The target was the thiamine biosynthesis protein ThiS from a Gammaproteobacteria bacterium.

Target sequence: MLGSSPIKIFINGDLKKFPQETNIVSVLESLNISSKHIAIEINESLVFRSYWEETHLKDGDKVEIVKAIGGG

Starting nanobody, numbered sequentially like the target: DVQLVESGGGLVQPGGSLRLSCAYSGSIFILYRADWYRQAPGKERELVAGIKYRLSSRADSTNYADSVKGRFTISRDSAKNTVYLQMNSLKPEDTAVYYCNAIAIGDDYDDEYWGQGTQVTVSS

Structure prediction before any mutation:
């Protein structure tokens, strides 16, 4: 409870609120986004999927999530 | 799995041109970054040129080592699964083995890959 204010992050340019200590996996689950056929950048840096679970978002982070284009 | 295969190296006179190709294969959905490195005998491997797909703008950006700016151009043709290095105004100091390095994203994996290298020799 104490110190648990939400963080505000940009997801594909849209501002969204998440709990403190949110990681990439939690973001995907919250947005109902499949973990397949996607790529994720935080602040212009690619995050390899092996690091998604240990990568925690910070207030102000700019997240880009790209899904397969043209099918797949 | 992803494979990178370089081609286009060879012997060329100073002032000449070569185009290197890095063909990539495998089940990929995004070629996130591709770089050309080179290594001359007795020297450390150095970055020559890079091309990176920016997810935010869905457009490529490029960068070059100072020693090759204005002479070399990196590009790619996604329809042909190939990254190119156009090398113009070649100098003896450009003699090296050139390596393609890429970060490729597939269905449920992403990784970094290296090619085997291609020799470029600039000599009269």

All structures and binding effects described here were computed, and none was measured at the bench.

## Mutant 1: p.Leu55Asp

Leu55, in the nanobody's CDR2, lay against the target's strand residues Ala39, Ile40, Glu41 and Val66. The aspartate mutant came out behind the parent in the prediction and could not be placed reliably on ThiS. A carboxylate probably suited neither this largely nonpolar patch nor the neighbouring charge of Glu41.

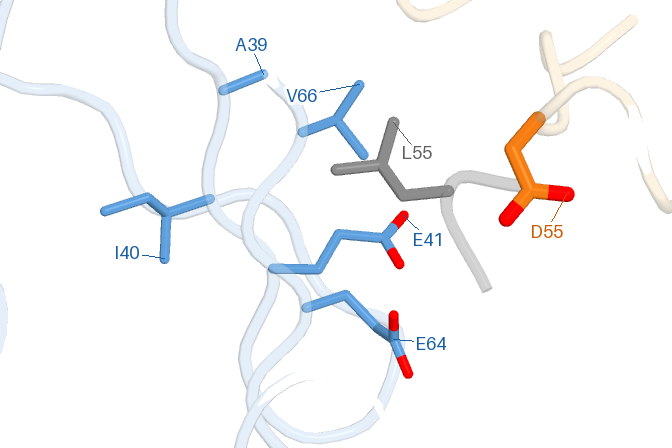
p.Leu55Asp overlaid on the parent's pose, with the old side chain gray, the new one orange, and target Ala39, Ile40, Glu41, Glu64 and Val66 blue. Each close-up shows one of several predicted models, with close polar atoms joined by dashes; the text follows the consensus of the predictions, so the two can differ.

## Mutant 2: p.Tyr53Ser

Tyr53 of CDR2 only grazed the target's Glu41. Serine was predicted to bind worse, and no dependable binding mode emerged. So faint a contact hardly explained the loss, though the ring may have supported the loop's shape.

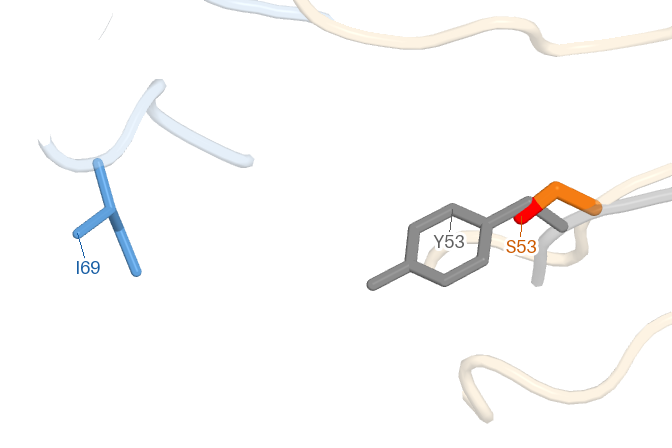
p.Tyr53Ser, shown with target Ile69.

## Mutant 3: p.Tyr32Gln and p.Tyr109Asp

In CDR1, Tyr32 rested on the target's Glu41 and Leu46, hydrogen bonding to Glu41 and to the Leu46 backbone. Tyr109 of CDR3 just brushed the target's Arg49. The double mutant was a far poorer predicted binder, with no convincing placement. Tyr32 had more to lose, but the two effects could not be separated.

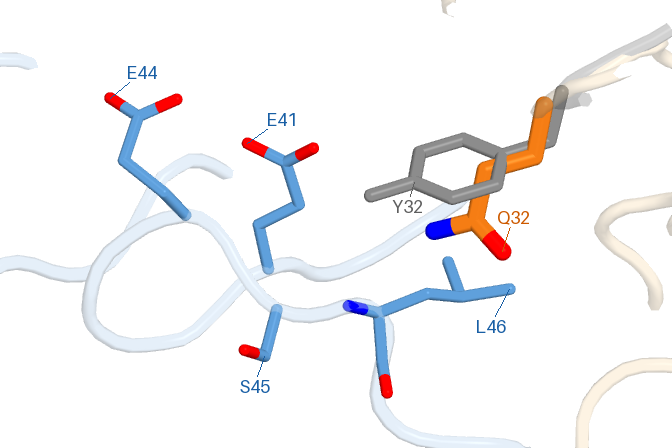
p.Tyr32Gln overlaid on the parent's pose, with target Glu41, Glu44, Ser45 and Leu46.

## Mutant 4: p.Phe29Leu

Phe29 of CDR1 leaned on the target's His37, Ile38, Lys67 and Ala68. Leucine was predicted to be deleterious and left the docking uncertain. It kept the nonpolar character, so the breadth of the aromatic ring probably mattered.

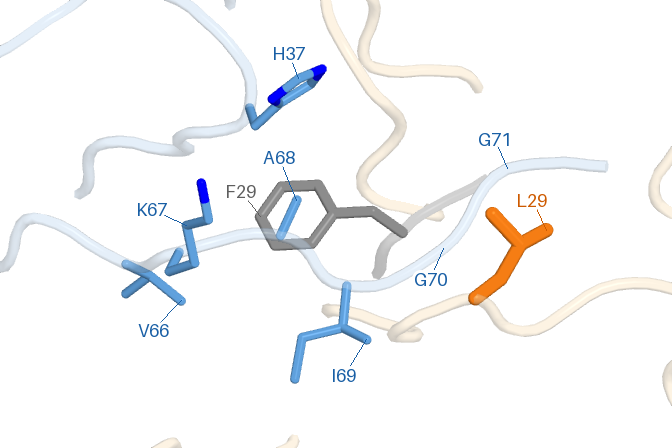
p.Phe29Leu, with target His37 and the stretch from Val66 to Gly71.

## Mutant 5: p.Leu55Phe and p.Glu112Leu

The nanobody's Leu55 covered target Ala39, Ile40, Glu41 and Val66, while Glu112 of CDR3 had no lasting contact with ThiS. The modelled interface improved, and this mutant became the parent.

Phe55 kept the leucine's partners, reached the target's Leu46 and Glu64, and formed a backbone hydrogen bond with Glu41. The nanobody's Ile30 also settled against target Val66, whereas Leu112 stayed clear of the interface. Fuller coverage of the strand surface was a plausible cause, although this pair could not establish which mutation helped.

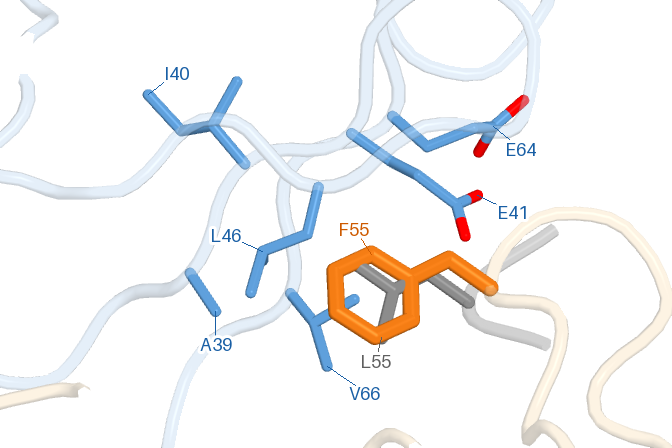
p.Leu55Phe, with target Ala39, Ile40, Glu41, Leu46, Glu64 and Val66.

## Mutant 6: p.Tyr32Leu

In the new parent, the nanobody's Tyr32 still lay on target Glu41 and Leu46, with hydrogen bonds to Glu41 and the backbones of Glu44 and Leu46. The leucine mutant fell far behind in the prediction and found no reliable orientation. A shorter side chain with no polar group presumably could not replace that combination of packing and bonding.

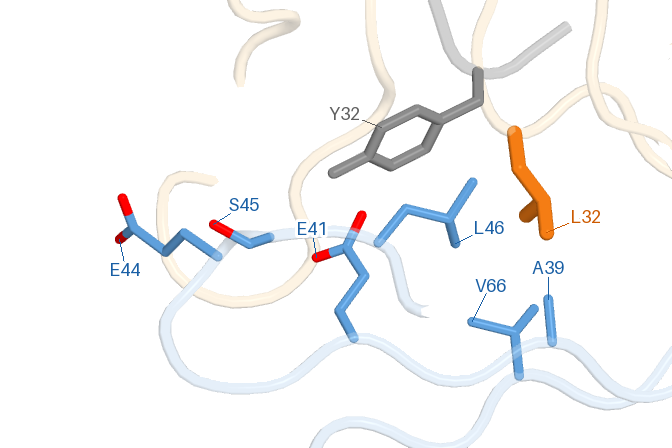
p.Tyr32Leu, with target Ala39, Glu41, Glu44, Ser45, Leu46 and Val66.

## Mutant 7: p.Arg33Leu and p.Phe55Leu

Arg33 of CDR1 made no persistent target contact, while Phe55 of CDR2 stretched across ThiS from Ala39 and Val66 to Leu46 and Glu64. Together the mutations were predicted to be deleterious.

Leu33 also stayed off the target. Leu55 lost Leu46, Glu64 and the backbone bond with Glu41, and the nanobody's Ile30 left target Val66. This reversal pointed to position 55, though an indirect effect of position 33 remained possible.

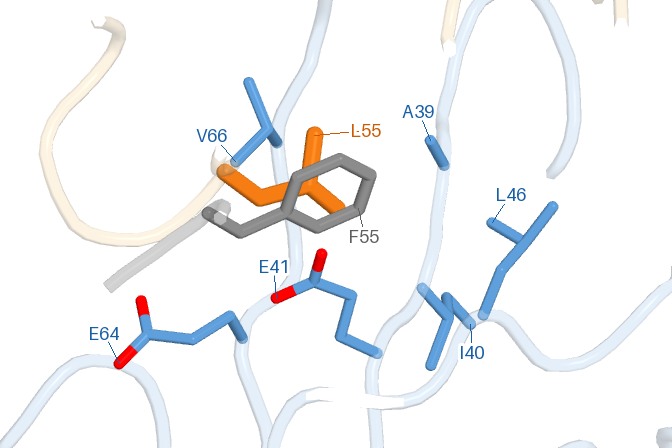
p.Phe55Leu, with target Ala39, Ile40, Glu41, Leu46, Glu64 and Val66.

## Mutant 8: p.Ser56Asn

Ser56 of CDR2 hydrogen bonded to the target's Glu44 and sat against Glu64. Asparagine made a poorer predicted binder. It bonded to Glu64 and gave up Glu44, suggesting that the short hydroxyl side chain fitted better between these acids than a longer amide.

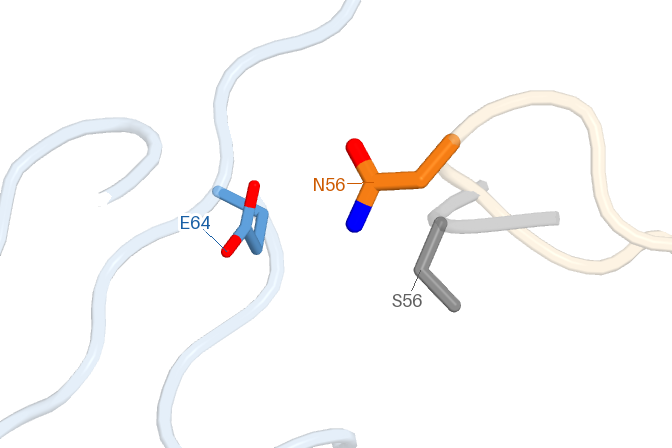
p.Ser56Asn beside target Glu64, with the parent overlaid on the mutant's pose.

## Mutant 9: p.Phe55Tyr

The nanobody's Phe55 contacted target Ala39, Ile40, Glu41, Leu46, Glu64 and Val66. With tyrosine there, the modelled interface deteriorated sharply, and no trustworthy complex was obtained. The only addition was a hydroxyl, which may have lacked room or been buried without a partner.

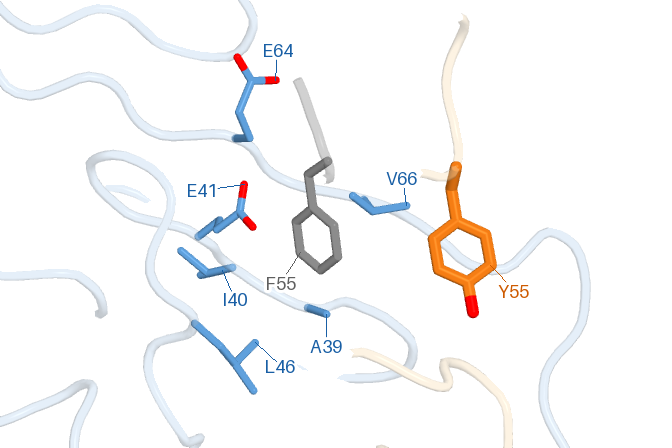
p.Phe55Tyr overlaid on the parent's pose, with target Ala39, Ile40, Glu41, Leu46, Glu64 and Val66.

## Mutant 10: p.Tyr32Arg and p.Ile105Gly

The nanobody's Tyr32 engaged target Glu41, Glu44 and Leu46, and Ile105 of CDR3 nestled against Ala39 and Leu46. This mutant was predicted to bind much worse, and its position on ThiS was unresolved. Arginine might have paired with the nearby acids, but both residues covering Leu46 in this pair were replaced at once, and either loss could have been responsible.

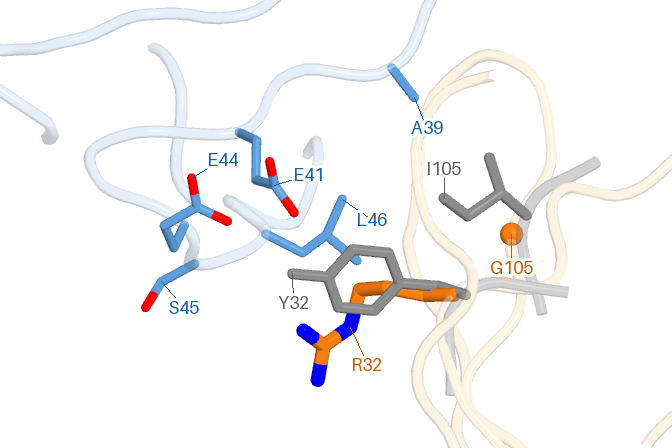
p.Tyr32Arg and p.Ile105Gly overlaid on the parent's pose, with target Ala39, Glu41, Glu44, Ser45 and Leu46.

## Mutant 11: p.Ile105Arg and p.Asp107Gly

In CDR3, Ile105 touched the target's Ala39 and Leu46. Asp107 lay against the target's His37 and hydrogen bonded to it, including backbone to backbone. The pair came out far behind in the prediction, without a credible docking. A charge on a nonpolar patch and a more flexible loop were both possible causes.

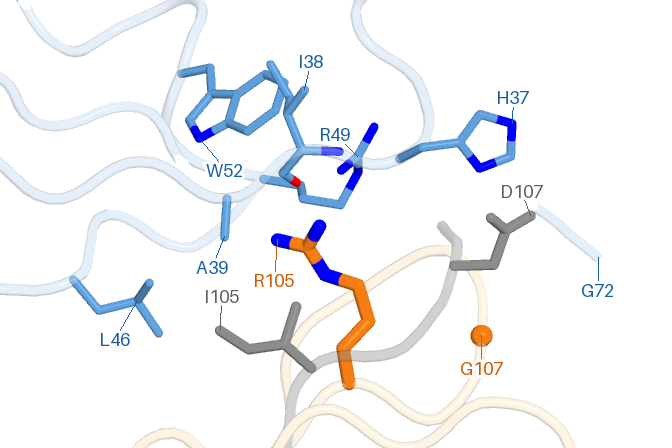
p.Ile105Arg and p.Asp107Gly overlaid on the parent's pose, with target residues including His37, Ala39, Leu46 and Arg49.

## Mutant 12: p.Ile105Tyr

Here the nanobody's Ile105, on target Ala39 and Leu46, was changed alone. Tyrosine was predicted to be strongly deleterious and gave no dependable complex. The site seemed to need a compact aliphatic group, which would also fit the glycine and arginine double mutants.

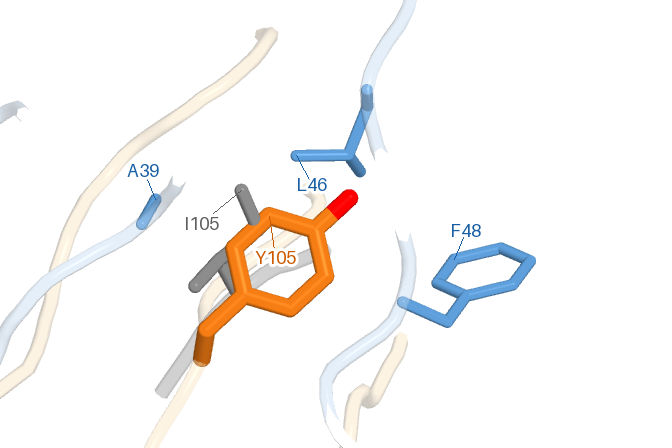
p.Ile105Tyr, with target Ala39, Leu46 and Phe48.

## Mutant 13: p.Tyr32Met

Tyr32 tied CDR1 to the target's Glu41 and the loop from Glu44 to Leu46. The methionine mutant was a much poorer predicted binder and could not be docked with confidence. Its flexible chain offered reach, but probably could not stand in for a rigid ring bearing a hydrogen bond donor.

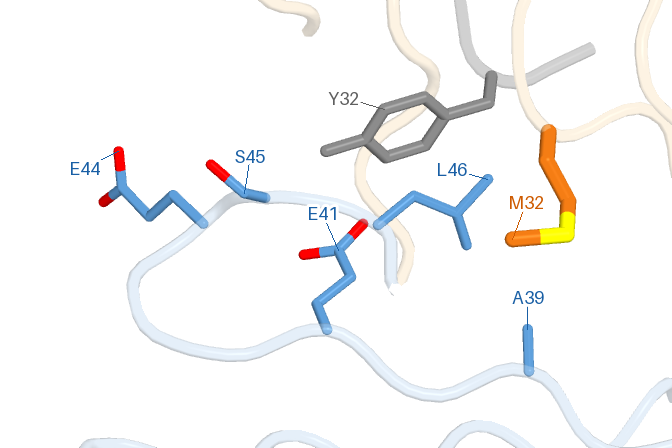
p.Tyr32Met, with target Ala39, Glu41, Glu44, Ser45 and Leu46.

## Mutant 14: p.Arg54His

Arg54 of CDR2 formed a salt bridge with the target's Glu44. The histidine mutant came out ahead in the prediction and was carried forward as the parent.

His54 held Glu44 by a hydrogen bond, and contacts shifted elsewhere. The nanobody's Lys52 gained a salt bridge to target Glu41, its Ile28 made a backbone bond with Gly71, and its Phe29 traded Ile38 for Ile69. Its Ile30 left target Val66, and its Asp107 lost the backbone bond to His37. The shorter side chain may have let the nanobody seat itself differently, outweighing the lost ion pair.

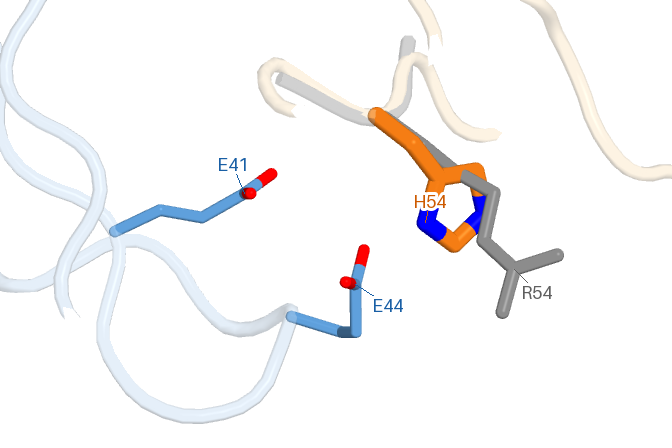
p.Arg54His, with target Glu41 and Glu44.

## Mutant 15: p.Tyr32Leu

In the His54 parent, the nanobody's Tyr32 retained its contacts with target Glu41, Glu44 and Leu46. Leucine was predicted to bind far worse, again without a reliable placement. The rearranged interface apparently depended on the tyrosine as before.

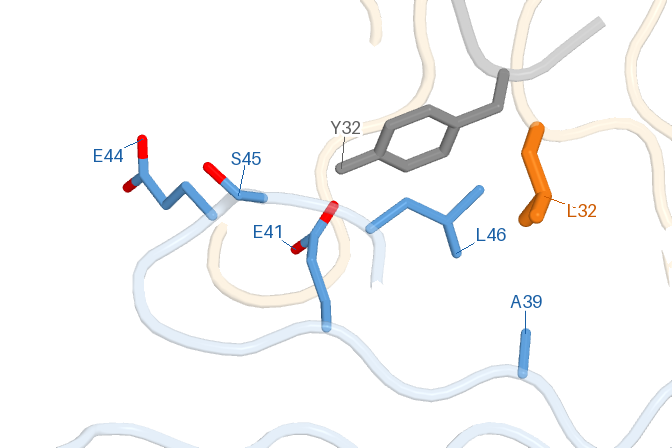
p.Tyr32Leu in the His54 parent, with target Ala39, Glu41, Glu44, Ser45 and Leu46.

## Mutant 16: p.Tyr32Val and p.Lys52His

Tyr32 of CDR1 and Lys52 of CDR2 both bonded to the target's Glu41 and the Glu44 backbone, the lysine reaching Glu41 through a salt bridge. The modelled interface deteriorated greatly, leaving the binding mode undefined. Histidine is shorter than lysine and mostly uncharged, but its effect could not be separated from removing the tyrosine.

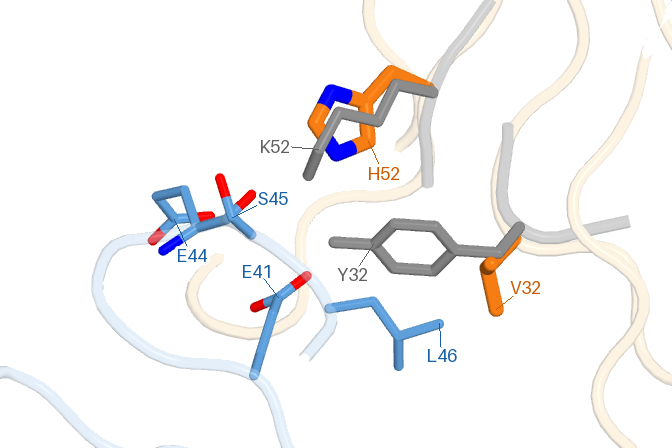
p.Tyr32Val and p.Lys52His overlaid on the parent's pose, with target Glu41, Glu44, Ser45 and Leu46.

## Mutant 17: p.Gly106Ile

Gly106 of CDR3 made only glancing contact with the target's Ala68. Isoleucine came out behind in the prediction. It found no stable partner, and the nanobody's Phe29 lost target Ile69. A branched residue may have constrained the loop while adding no useful packing.

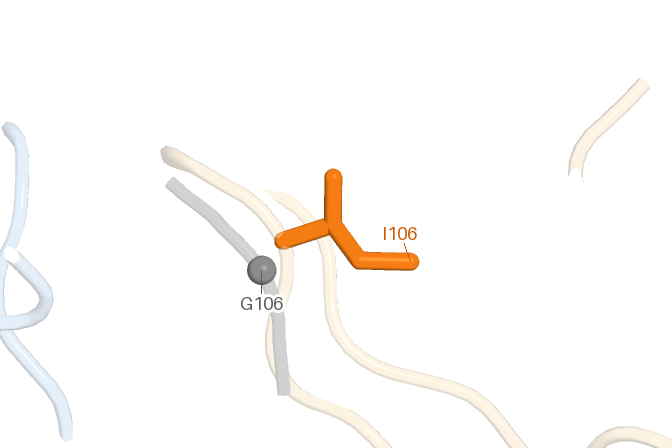
p.Gly106Ile, with no target residue near enough to be drawn.

## Mutant 18: p.Phe55Leu

The nanobody's Phe55, spanning the target's strands and Leu46, was this time returned to leucine on its own. The mutant was predicted to bind much worse.

Leu55 lost target Leu46, Glu64 and the backbone bond with Glu41. The nanobody's Asp107 regained its backbone bond to His37, but its Ile28, Phe29 and Lys52 lost their links to target Gly71, Ile69 and Glu41, respectively. This isolated the value of phenylalanine and suggested that the seating seen with His54 relied on it.

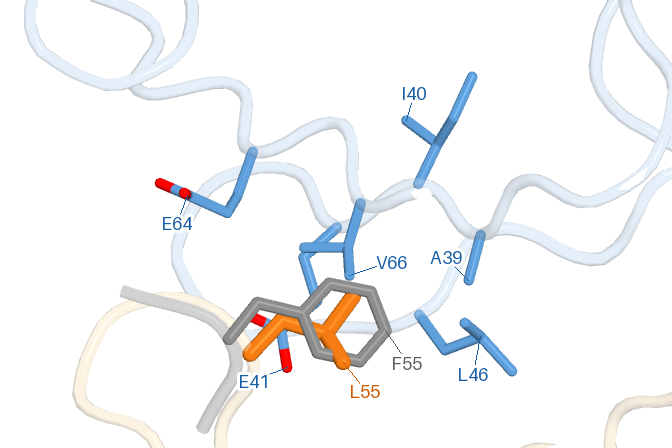
p.Phe55Leu in the His54 parent, with target Ala39, Ile40, Glu41, Leu46, Glu64 and Val66.

## Mutant 19: p.Tyr32Val

The nanobody's Tyr32, packed and hydrogen bonded around target Glu41 and Leu46, was changed with Lys52 left intact. Valine was predicted to be severely deleterious and yielded no convincing complex, probably because it lacked both ring and hydroxyl. Since it sufficed for a large loss, mutant 16 revealed little about Lys52.

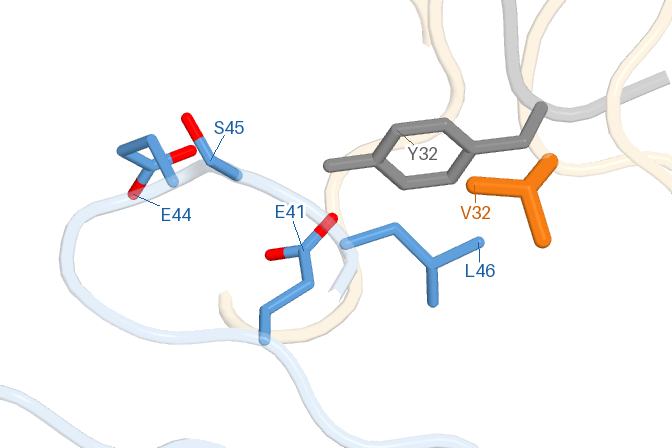
p.Tyr32Val, with target Glu41, Glu44, Ser45 and Leu46.

## The final design

The best design was mutant 14, carrying p.Arg54His, p.Leu55Phe and p.Glu112Leu. It was predicted to bind far better than the starting nanobody, although its modelled interface was only moderately confident.

Final sequence: DVQLVESGGGLVQPGGSLRLSCAYSGSIFILYRADWYRQAPGKERELVAGIKYHFSSRADSTNYADSVKGRFTISRDSAKNTVYLQMNSLKPEDTAVYYCNAIAIGDDYDDLYWGQGTQVTVSS

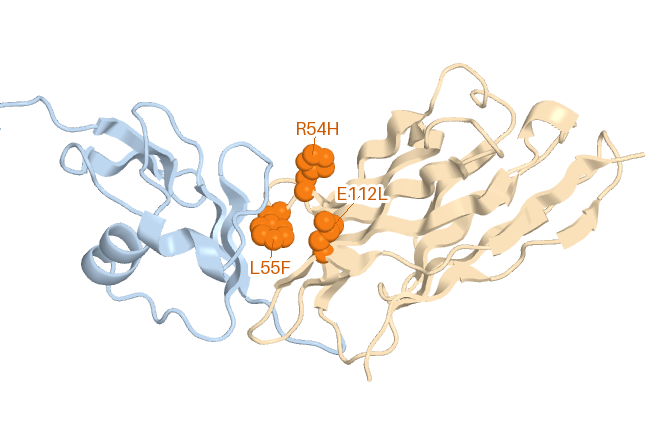
The final complex, with ThiS pale blue, the nanobody pale orange, and the side chains that differ from the start as orange spheres.

## What the predictions favored for ThiS

The predictions favored nonpolar coverage of the target's Ala39, Leu46 and Val66, with hydrogen bond donors and a positive charge facing Glu41 and Glu44. Nanobody positions 32, 55 and 105 appeared to carry this core. Position 32 wanted tyrosine, though the roles of ring and hydroxyl were never separated. Position 55 preferred phenylalanine, and position 105 a compact aliphatic residue such as isoleucine.

Around that core, the nanobody did best in the predictions with His54 and Ser56 facing target Glu44, an aromatic Phe29 near Ala68, and Tyr53 and Gly106 retained. Its Lys52 paired with target Glu41, while Ile103, Asp107, Asp108 and Asp110 covered the target's His37, Phe48 and Arg49, but none of these was tested alone. Nothing showed that Leu112 helped.

The changes to avoid were aliphatic replacements for Tyr32, a smaller, charged or hydroxylated residue at 55, and added bulk at 56, 105 or 106. Even residues with little target contact, such as Tyr53, could not be assumed free to change.